# Design review: a minibinder against a Micromonospora DUF551 protein

The starting design was a 68-residue, three-helix minibinder set against a DUF551 domain-containing protein from Micromonospora.

Target: MSAVELDLDAISSDLDEVRANVAHAEAQHNPHALTALHAADALIAEVRRLRAELDDARPKILTTEPGPEVTAVWDCDGDKWTRHPEGWQRGPFGRLYPWGHVLIWAPITAAPRPTAAGR

Starting binder: DPPSALPPGMTADEFFRRYVGESADAVRRRLERYLAEAEAEPESDDPEHRRFQRRRRARIRAILALLA

Computed backbone of the complex, before any changes:
């Protein structure tokens, strides 16, 4: 994962240097180089946009027990825990547990995780 | 399982402070109590609940091993 993560700011800076070194006369001899640089800029912008959208879509991670308005939470395995007056219940049956037990399966979120979760 | 492998470049203390809101030491002390309770708990007659009882003990033990 980390080995393939792109540093878009560094790449953009490198492209700015390449563009500065492609003199006007050189650009006239290779118009595809300028087109490729423009396309790279557009791709960088789109990746930045998509990353921002993904960040906005991520469920908030809970560390403290949420207020009473939150009646369900999801654990790291994707299992649902339902709030009852005496505690939290995993699934439709079973013993009720305090919040400290739910945290055994942290991270905990107030919404189901996206399908790409698990890392 | 998340507790069997920490995210790359993250210590156990960083993980538990971020996702549990407690130091690794505080988590360890609490889970030692929970493990004792879980090991003393009578086996449930319900097969699904019994499977959960086993999963909980195994997960607590895995987290404690990670914190050792």
């Amino acid at each position: 994962m980390s080995a393939v993560e792109l540093d878009l700011d560094a790449i953009s800076s490198d492209l700015d240097e390449v563009r500065a070194n492609v003199a006007h006369a050189e650009a006239q001899h290779n118009p595809h180089a300028l087109t490729a640089l423009h396309a790279a800029d557009a791709l960088i912008a789109e990746v930045r946009r998509l990353r921002a959208e993904l960040d906005d879509a991520r469920p908030k991670i809970l560390t403290t027990e949420p207020g009473p308005e939150v009646t369900a939470v999801w654990d790291c395995d994707g299992d649902k825990w339902t709030r009852h007056p005496e505690g939290w219940q995993r699934g439709p049956f079973g013993r009720l547990y305090p919040w400290g037990h739910v945290l055994i399966w942290a991270p905990i979120t107030a919404a189901p995780r996206p399908t790409a979760a698990g890392r | 399982d998340p507790p069997s492998a920490l995210p790359p470049g993250m210590t156990a203390d960083e993980f538990f402070r971020r996702y549990v809101g407690e130091s690794a030491d505080a988590v360890r002390r609490r889970l030692e109590r929970y493990l004792a309770e879980a090991e003393a708990e009578p086996e449930s007659d319900d097969p699904e609940h019994r499977r959960f009882q086993r999963r909980r003990r195994a997960r607590i033990r895995a987290i404690l091993a990670l914190l050792a």

The binder sat around a helical stretch of the target running from Gly100 to Trp105. On helix 1, Tyr19 lay against target Ile61 and Pro107, and Val20 against Leu103. On helix 2, Tyr34 covered target Gly100, His101 and Ile104. Helix 3 ran across target Tyr97, Ile104 and Trp105, while binder Glu41 and Arg55 added salt bridges.

All structures and outcomes came from computed predictions and comparisons between them, not from measurement. Each candidate was built on, and compared with, the best design so far, called the template.

## 1. Y34F and I60F

The binder bearing Y34F and I60F was predicted to fall far short of the template. It had no reliable pose, so new contacts could not be read. Both original residues had touched target Ile104, and either the lost hydroxyl or the added ring may have disturbed that fit.

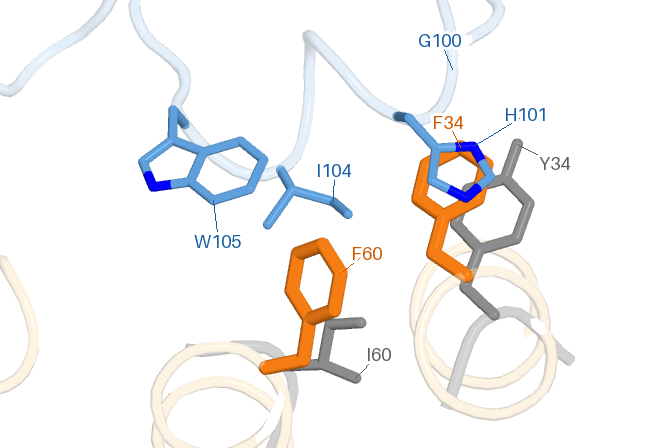
Y34F and I60F laid onto the earlier pose, with old side chains gray, new ones orange, and target Gly100, His101, Ile104 and Trp105 blue. These views use one predicted model apiece and draw its polar contacts as dashes; only those that persist from model to model count as bonds in the text.

## 2. R56K and I63Q

R56K with I63Q was expected to strengthen the complex, and this candidate became the template. Binder Arg56 had sat near the target's positive Arg95, whereas Lys56 hydrogen-bonded to target His101 and stayed against Trp105. Binder Gln63 replaced a nonpolar contact with a hydrogen bond to the backbone of target Ile104. Less repulsion or better polar pairing could account for the gain.

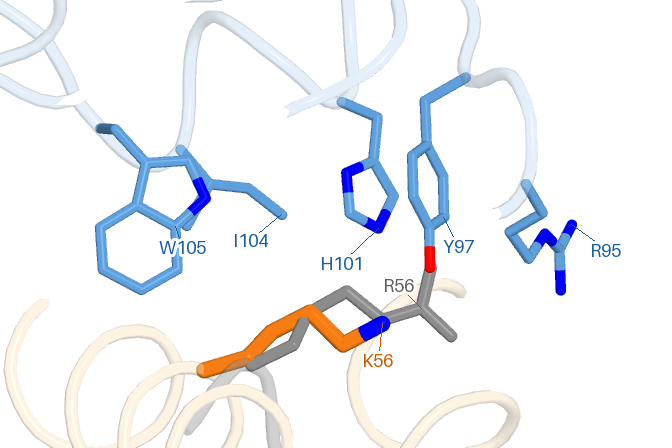
R56K beside target Arg95, Tyr97, His101 and Trp105.

## 3. K56R and I60M

Bearing K56R and I60M, the binder had about the same modelled affinity, and the template stayed. Binder Arg56 again approached target Arg95 but hydrogen-bonded to Tyr97, perhaps offsetting the repulsion. Met60 rested on target Ile104 as isoleucine had.

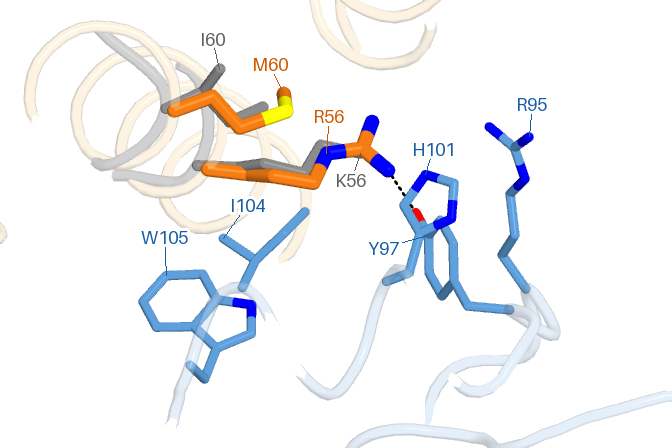
K56R and I60M with target Arg95, Tyr97, Ile104 and Trp105.

## 4. Y34A and F52Y

The candidate carrying Y34A and F52Y greatly underperformed the template in predicted binding, and its placement was uncertain. Alanine removed the ring covering target Gly100, His101 and Ile104. Tyrosine added a hydroxyl where binder Phe52 had met target Trp81, Arg90 and Trp105. Either could have been responsible.

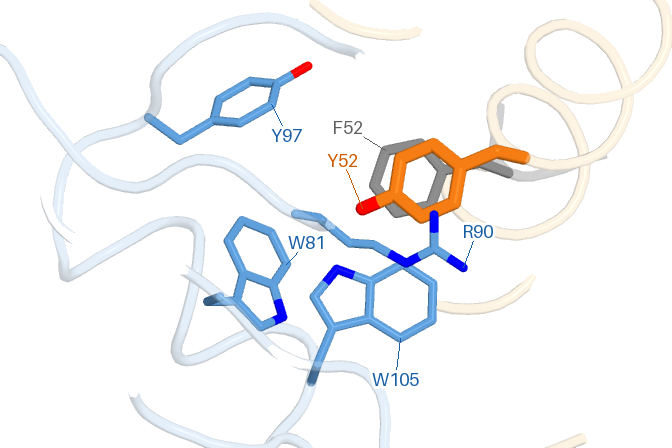
F52Y with target Trp81, Arg90, Tyr97 and Trp105.

## 5. R55Y and I60L

My read on R55Y with I60L was a large loss in computed affinity. No dependable pose emerged. Binder Arg55 had paired with target Asp77 and Asp79, which neutral tyrosine could not do by charge, though reshaping position 60 beside target Ile104 may also have mattered.

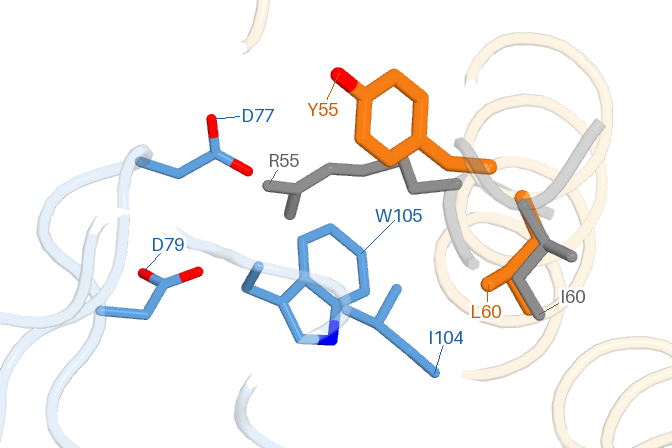
R55Y and I60L laid onto the earlier pose, with target Asp77, Asp79, Ile104 and Trp105.

## 6. L31V and R59A

The binder bearing L31V and R59A was predicted to do far worse than the template and could not be placed reliably. Binder Leu31 had only grazed target Ile104, while Arg59 had hydrogen-bonded to the target backbone at Ile104 and Ala106 and lain against Trp105. Losing the arginine seemed the likelier cause.

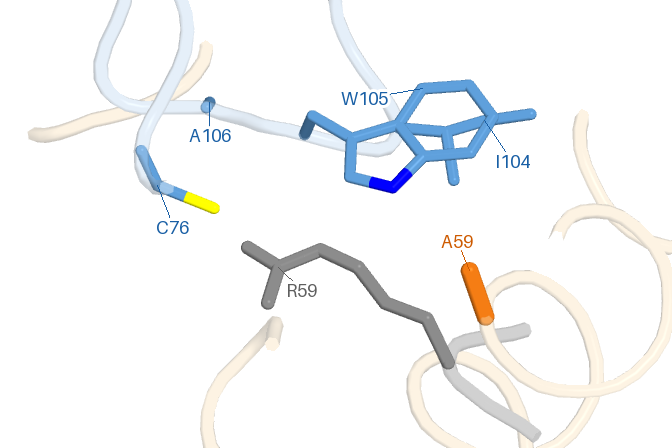
R59A near target Cys76, Ile104, Trp105 and Ala106.

## 7. E41V and F52L

E41V with F52L was expected to weaken the complex severely, and the pose was unresolved. Binder Glu41 had only brushed target Arg95 and Tyr97 in this template. Suspicion fell more on Leu52, which lacked a flat ring to lay against target Trp81, Arg90 and Trp105.

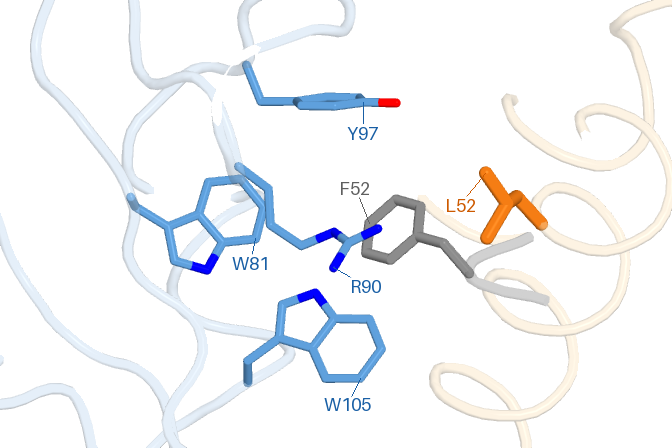
F52L laid onto the earlier pose, with target Trp81, Arg90, Tyr97 and Trp105.

## 8. D1K and G21Q

Bearing D1K and G21Q, the binder was modelled to bind far less strongly. Its first residue made no lasting contact either way, and position 21 shifted a faint touch from target Thr63 to Thr64. Binder Lys56 moved from target His101 to Tyr97. These changes did not explain so large a loss.

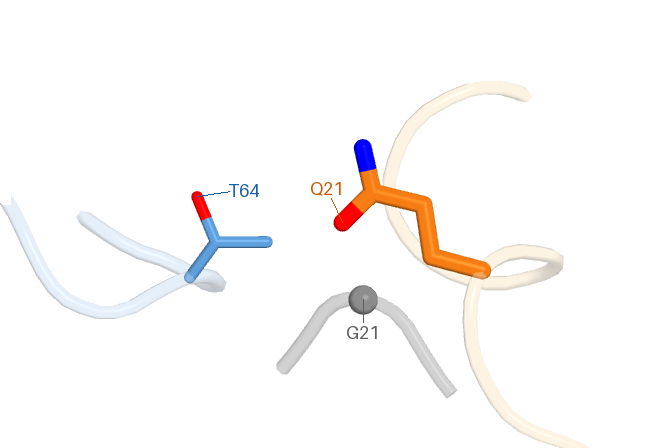
G21Q near target Thr64, with the old binder laid onto the new pose.

## 9. F52Y and K56I

The candidate carrying F52Y and K56I underperformed the template in predicted binding and sat differently. Binder Tyr52 hydrogen-bonded to the target backbone at Arg90 and Gly94, and Ile56 leaned on target Arg90. Both had left target Trp105, and the new contacts apparently did not compensate.

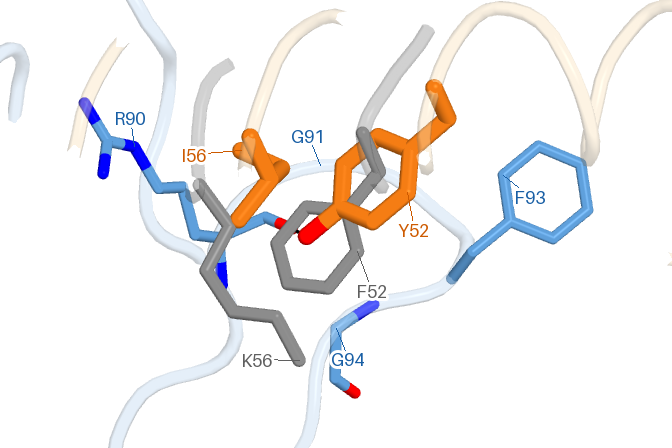
F52Y and K56I by target Arg90, Phe93 and Gly94, with the old binder laid onto the new pose.

## 10. R18Y and H49E

I read R18Y with H49E as a gain in predicted affinity, and both entered the template. Binder His49 had lacked a stable partner, but Glu49 formed a salt bridge with target Arg95. Tyr18 only skimmed target Ile61 and Thr63, so the charge pair was the more plausible contributor. The gain came even though binder Tyr34 and Lys56 lost their hydrogen bonds to target His101.

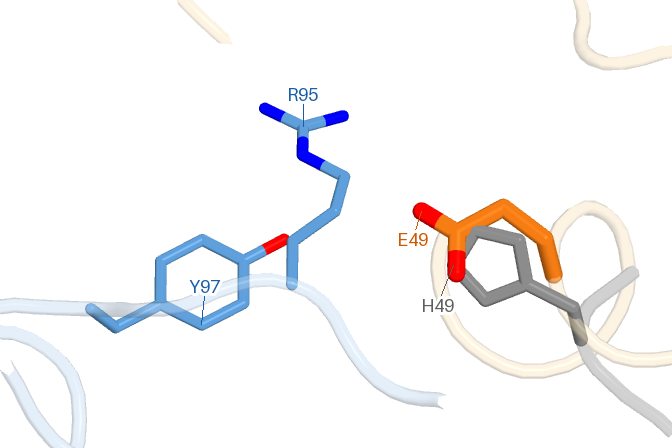
H49E with target Arg95 and Tyr97.

## 11. E43P and K56M

The binder bearing E43P and K56M was predicted to outperform the template and replaced it. Binder Lys56 had touched target Ile104 and Trp105, and Met56 reached Tyr97 and His101 as well. A flexible, uncharged chain plausibly suited this largely aromatic patch. Pro43 made no consistent contact but might have stiffened its binder loop.

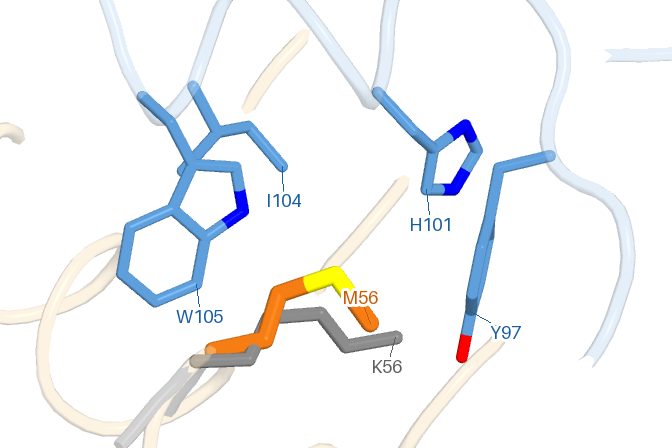
K56M among target Tyr97, His101, Ile104 and Trp105.

## 12. R30K and Y34K

R30K with Y34K was expected to weaken the complex. Binder Lys30 lost the hydrogen bond that arginine had made to the backbone of target Gly100. Lys34 still reached target Gly100, His101 and Ile104, though a slender, charged chain probably covered them less well than a ring.

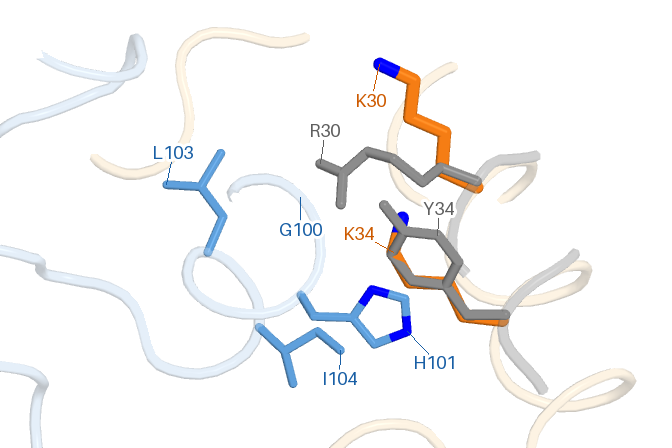
Y34K and R30K with target Gly100, His101, Leu103 and Ile104.

## 13. V20Y and E41R

Bearing V20Y and E41R, the binder had much lower computed affinity. Binder Tyr20 kept valine's contact with target Leu103 and added hydrogen bonds to the nearby backbone. Arg41, however, turned a salt bridge with target Arg95 into a meeting of positive charges. Repulsion was a likely cost, although the bulkier tyrosine could not be cleared.

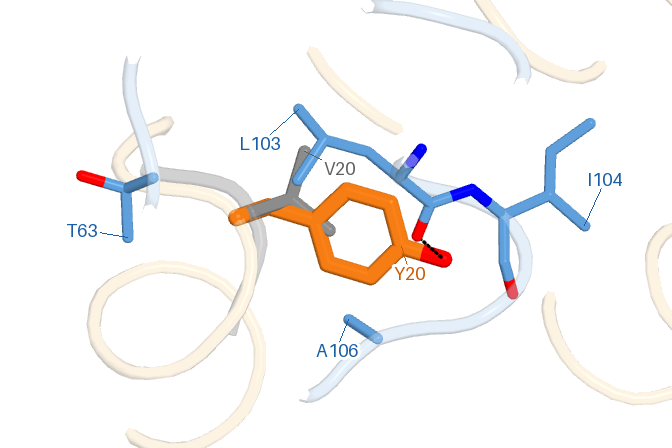
V20Y near target Thr63, Leu103, Ile104 and Ala106.

## 14. V20I and Y34S

The candidate carrying V20I and Y34S trailed the template in modelled binding. Binder position 20 moved from target Leu103 to Ala106, and the small Ser34 scarcely reached target His101 and Ile104. Binder Met56 also lost Ile104, suggesting a looser fit around the target helix.

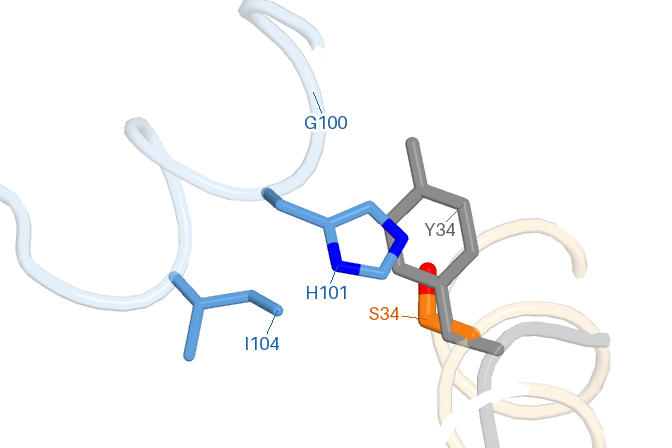
Y34S with target Gly100, His101 and Ile104.

## 15. V20L and F52V

My read on V20L with F52V was a steep drop in predicted affinity. No trustworthy pose was found. Valine was probably too small to replace binder Phe52 among target Trp81, Arg90, Tyr97 and Trp105, and Leu20 may have upset the contact with target Leu103.

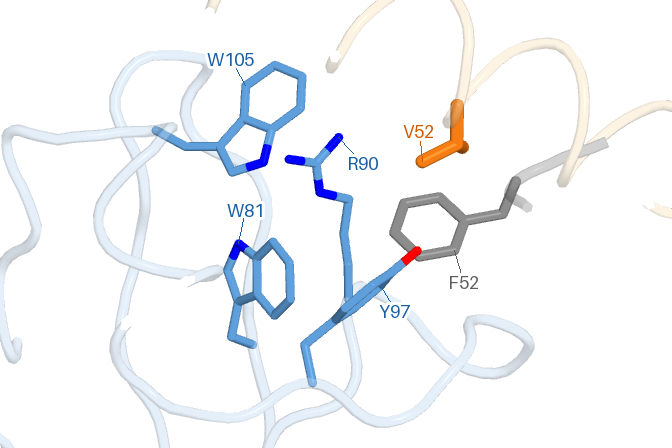
F52V with target Trp81, Arg90, Tyr97 and Trp105.

## 16. G21N and Q63L

The binder bearing G21N and Q63L was predicted to underperform the template. Binder Asn21 met target Thr63 more fully than glycine had. Leu63 touched target Ile104 but could not make glutamine's hydrogen bond to its backbone, a loss that may have outweighed the added packing.

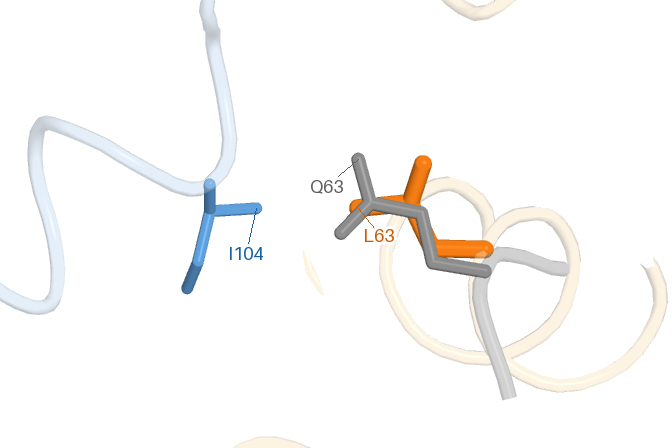
Q63L beside target Ile104.

## 17. M56F and Q63L

M56F with Q63L was expected to weaken the complex greatly. Binder Phe56 lost methionine's contact with target Tyr97, and Leu63 hardly reached target Ile104. This candidate fared worse than the previous one, which shared Q63L, hinting that a rigid ring fitted position 56 poorly.

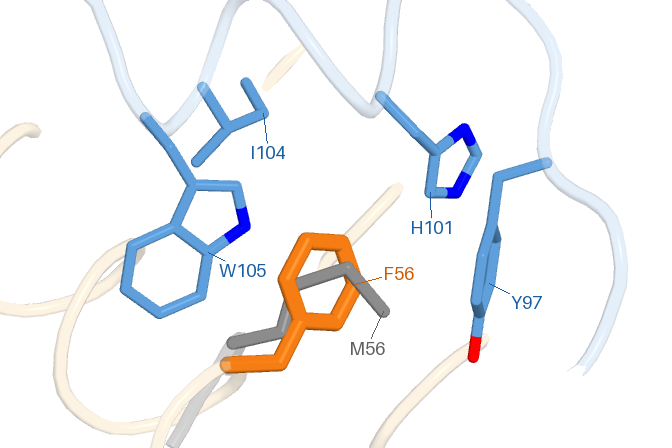
M56F with target Tyr97, His101, Ile104 and Trp105.

## 18. F52E and R59H

Bearing F52E and R59H, the binder was modelled to bind far more weakly. Binder Glu52 gained a salt bridge with target Arg90 but gave up the aromatic packing. The shorter His59 kept the hydrogen bond to the target backbone at Ile104 and lost that at Ala106. The new charge pair apparently could not repay these losses.

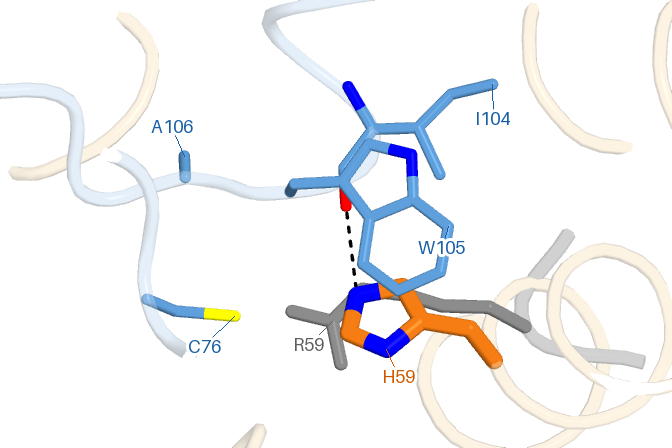
R59H near target Cys76, Ile104, Trp105 and Ala106.

## 19. V20L and Q63W

The candidate carrying V20L and Q63W fell below the template in predicted binding. Binder Trp63 preserved the hydrogen bond to the backbone of target Ile104. However, Leu20 shifted from target Leu103 to Ala106 and binder Tyr19 lost target Ile61, suggesting that helix 1 sat less well.

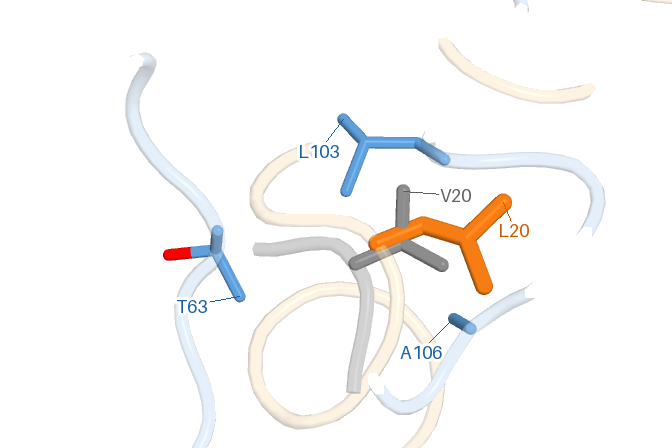
V20L near target Thr63, Leu103 and Ala106.

## The best design and what the target wants

Candidate 11 was the best overall, carrying R18Y, E43P, H49E, R56M and I63Q. Its interface was confidently modelled, and its predicted binding was far better than that of the start.

Final binder: DPPSALPPGMTADEFFRYYVGESADAVRRRLERYLAEAEAEPPSDDPEERRFQRRMRARIRAQLALLA

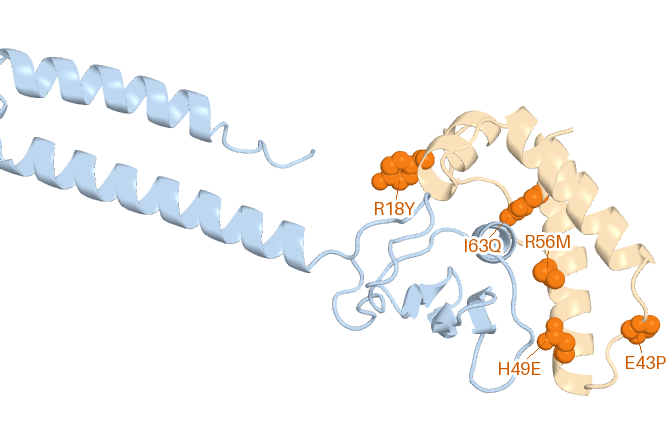
The final complex, with the target pale blue, the binder pale orange and side chains that differ from the start as orange spheres.

Substitutions came in pairs, so preferences at single positions remain inferences. The predictions favored close packing around target Ile104 and Trp105, using aromatic rings at binder Tyr34 and Phe52, a flexible nonpolar Met56, and isoleucine or methionine at position 60. At the edge, they favored binder Tyr19 against target Ile61 and Pro107, and a compact Val20 against Leu103.

They also favored hydrogen-bond donors to the target backbone from binder Arg30, Arg59 and Gln63. Complementary charges completed the interface, with acidic binder Glu41 and Glu49 near target Arg95 and Tyr97, and binder Arg55 facing target Asp77.

The predictions argued against replacing binder Tyr34 or Phe52, enlarging Val20, shortening Arg59, removing the donor at position 63, neutralizing Arg55, or putting a positive charge at position 41.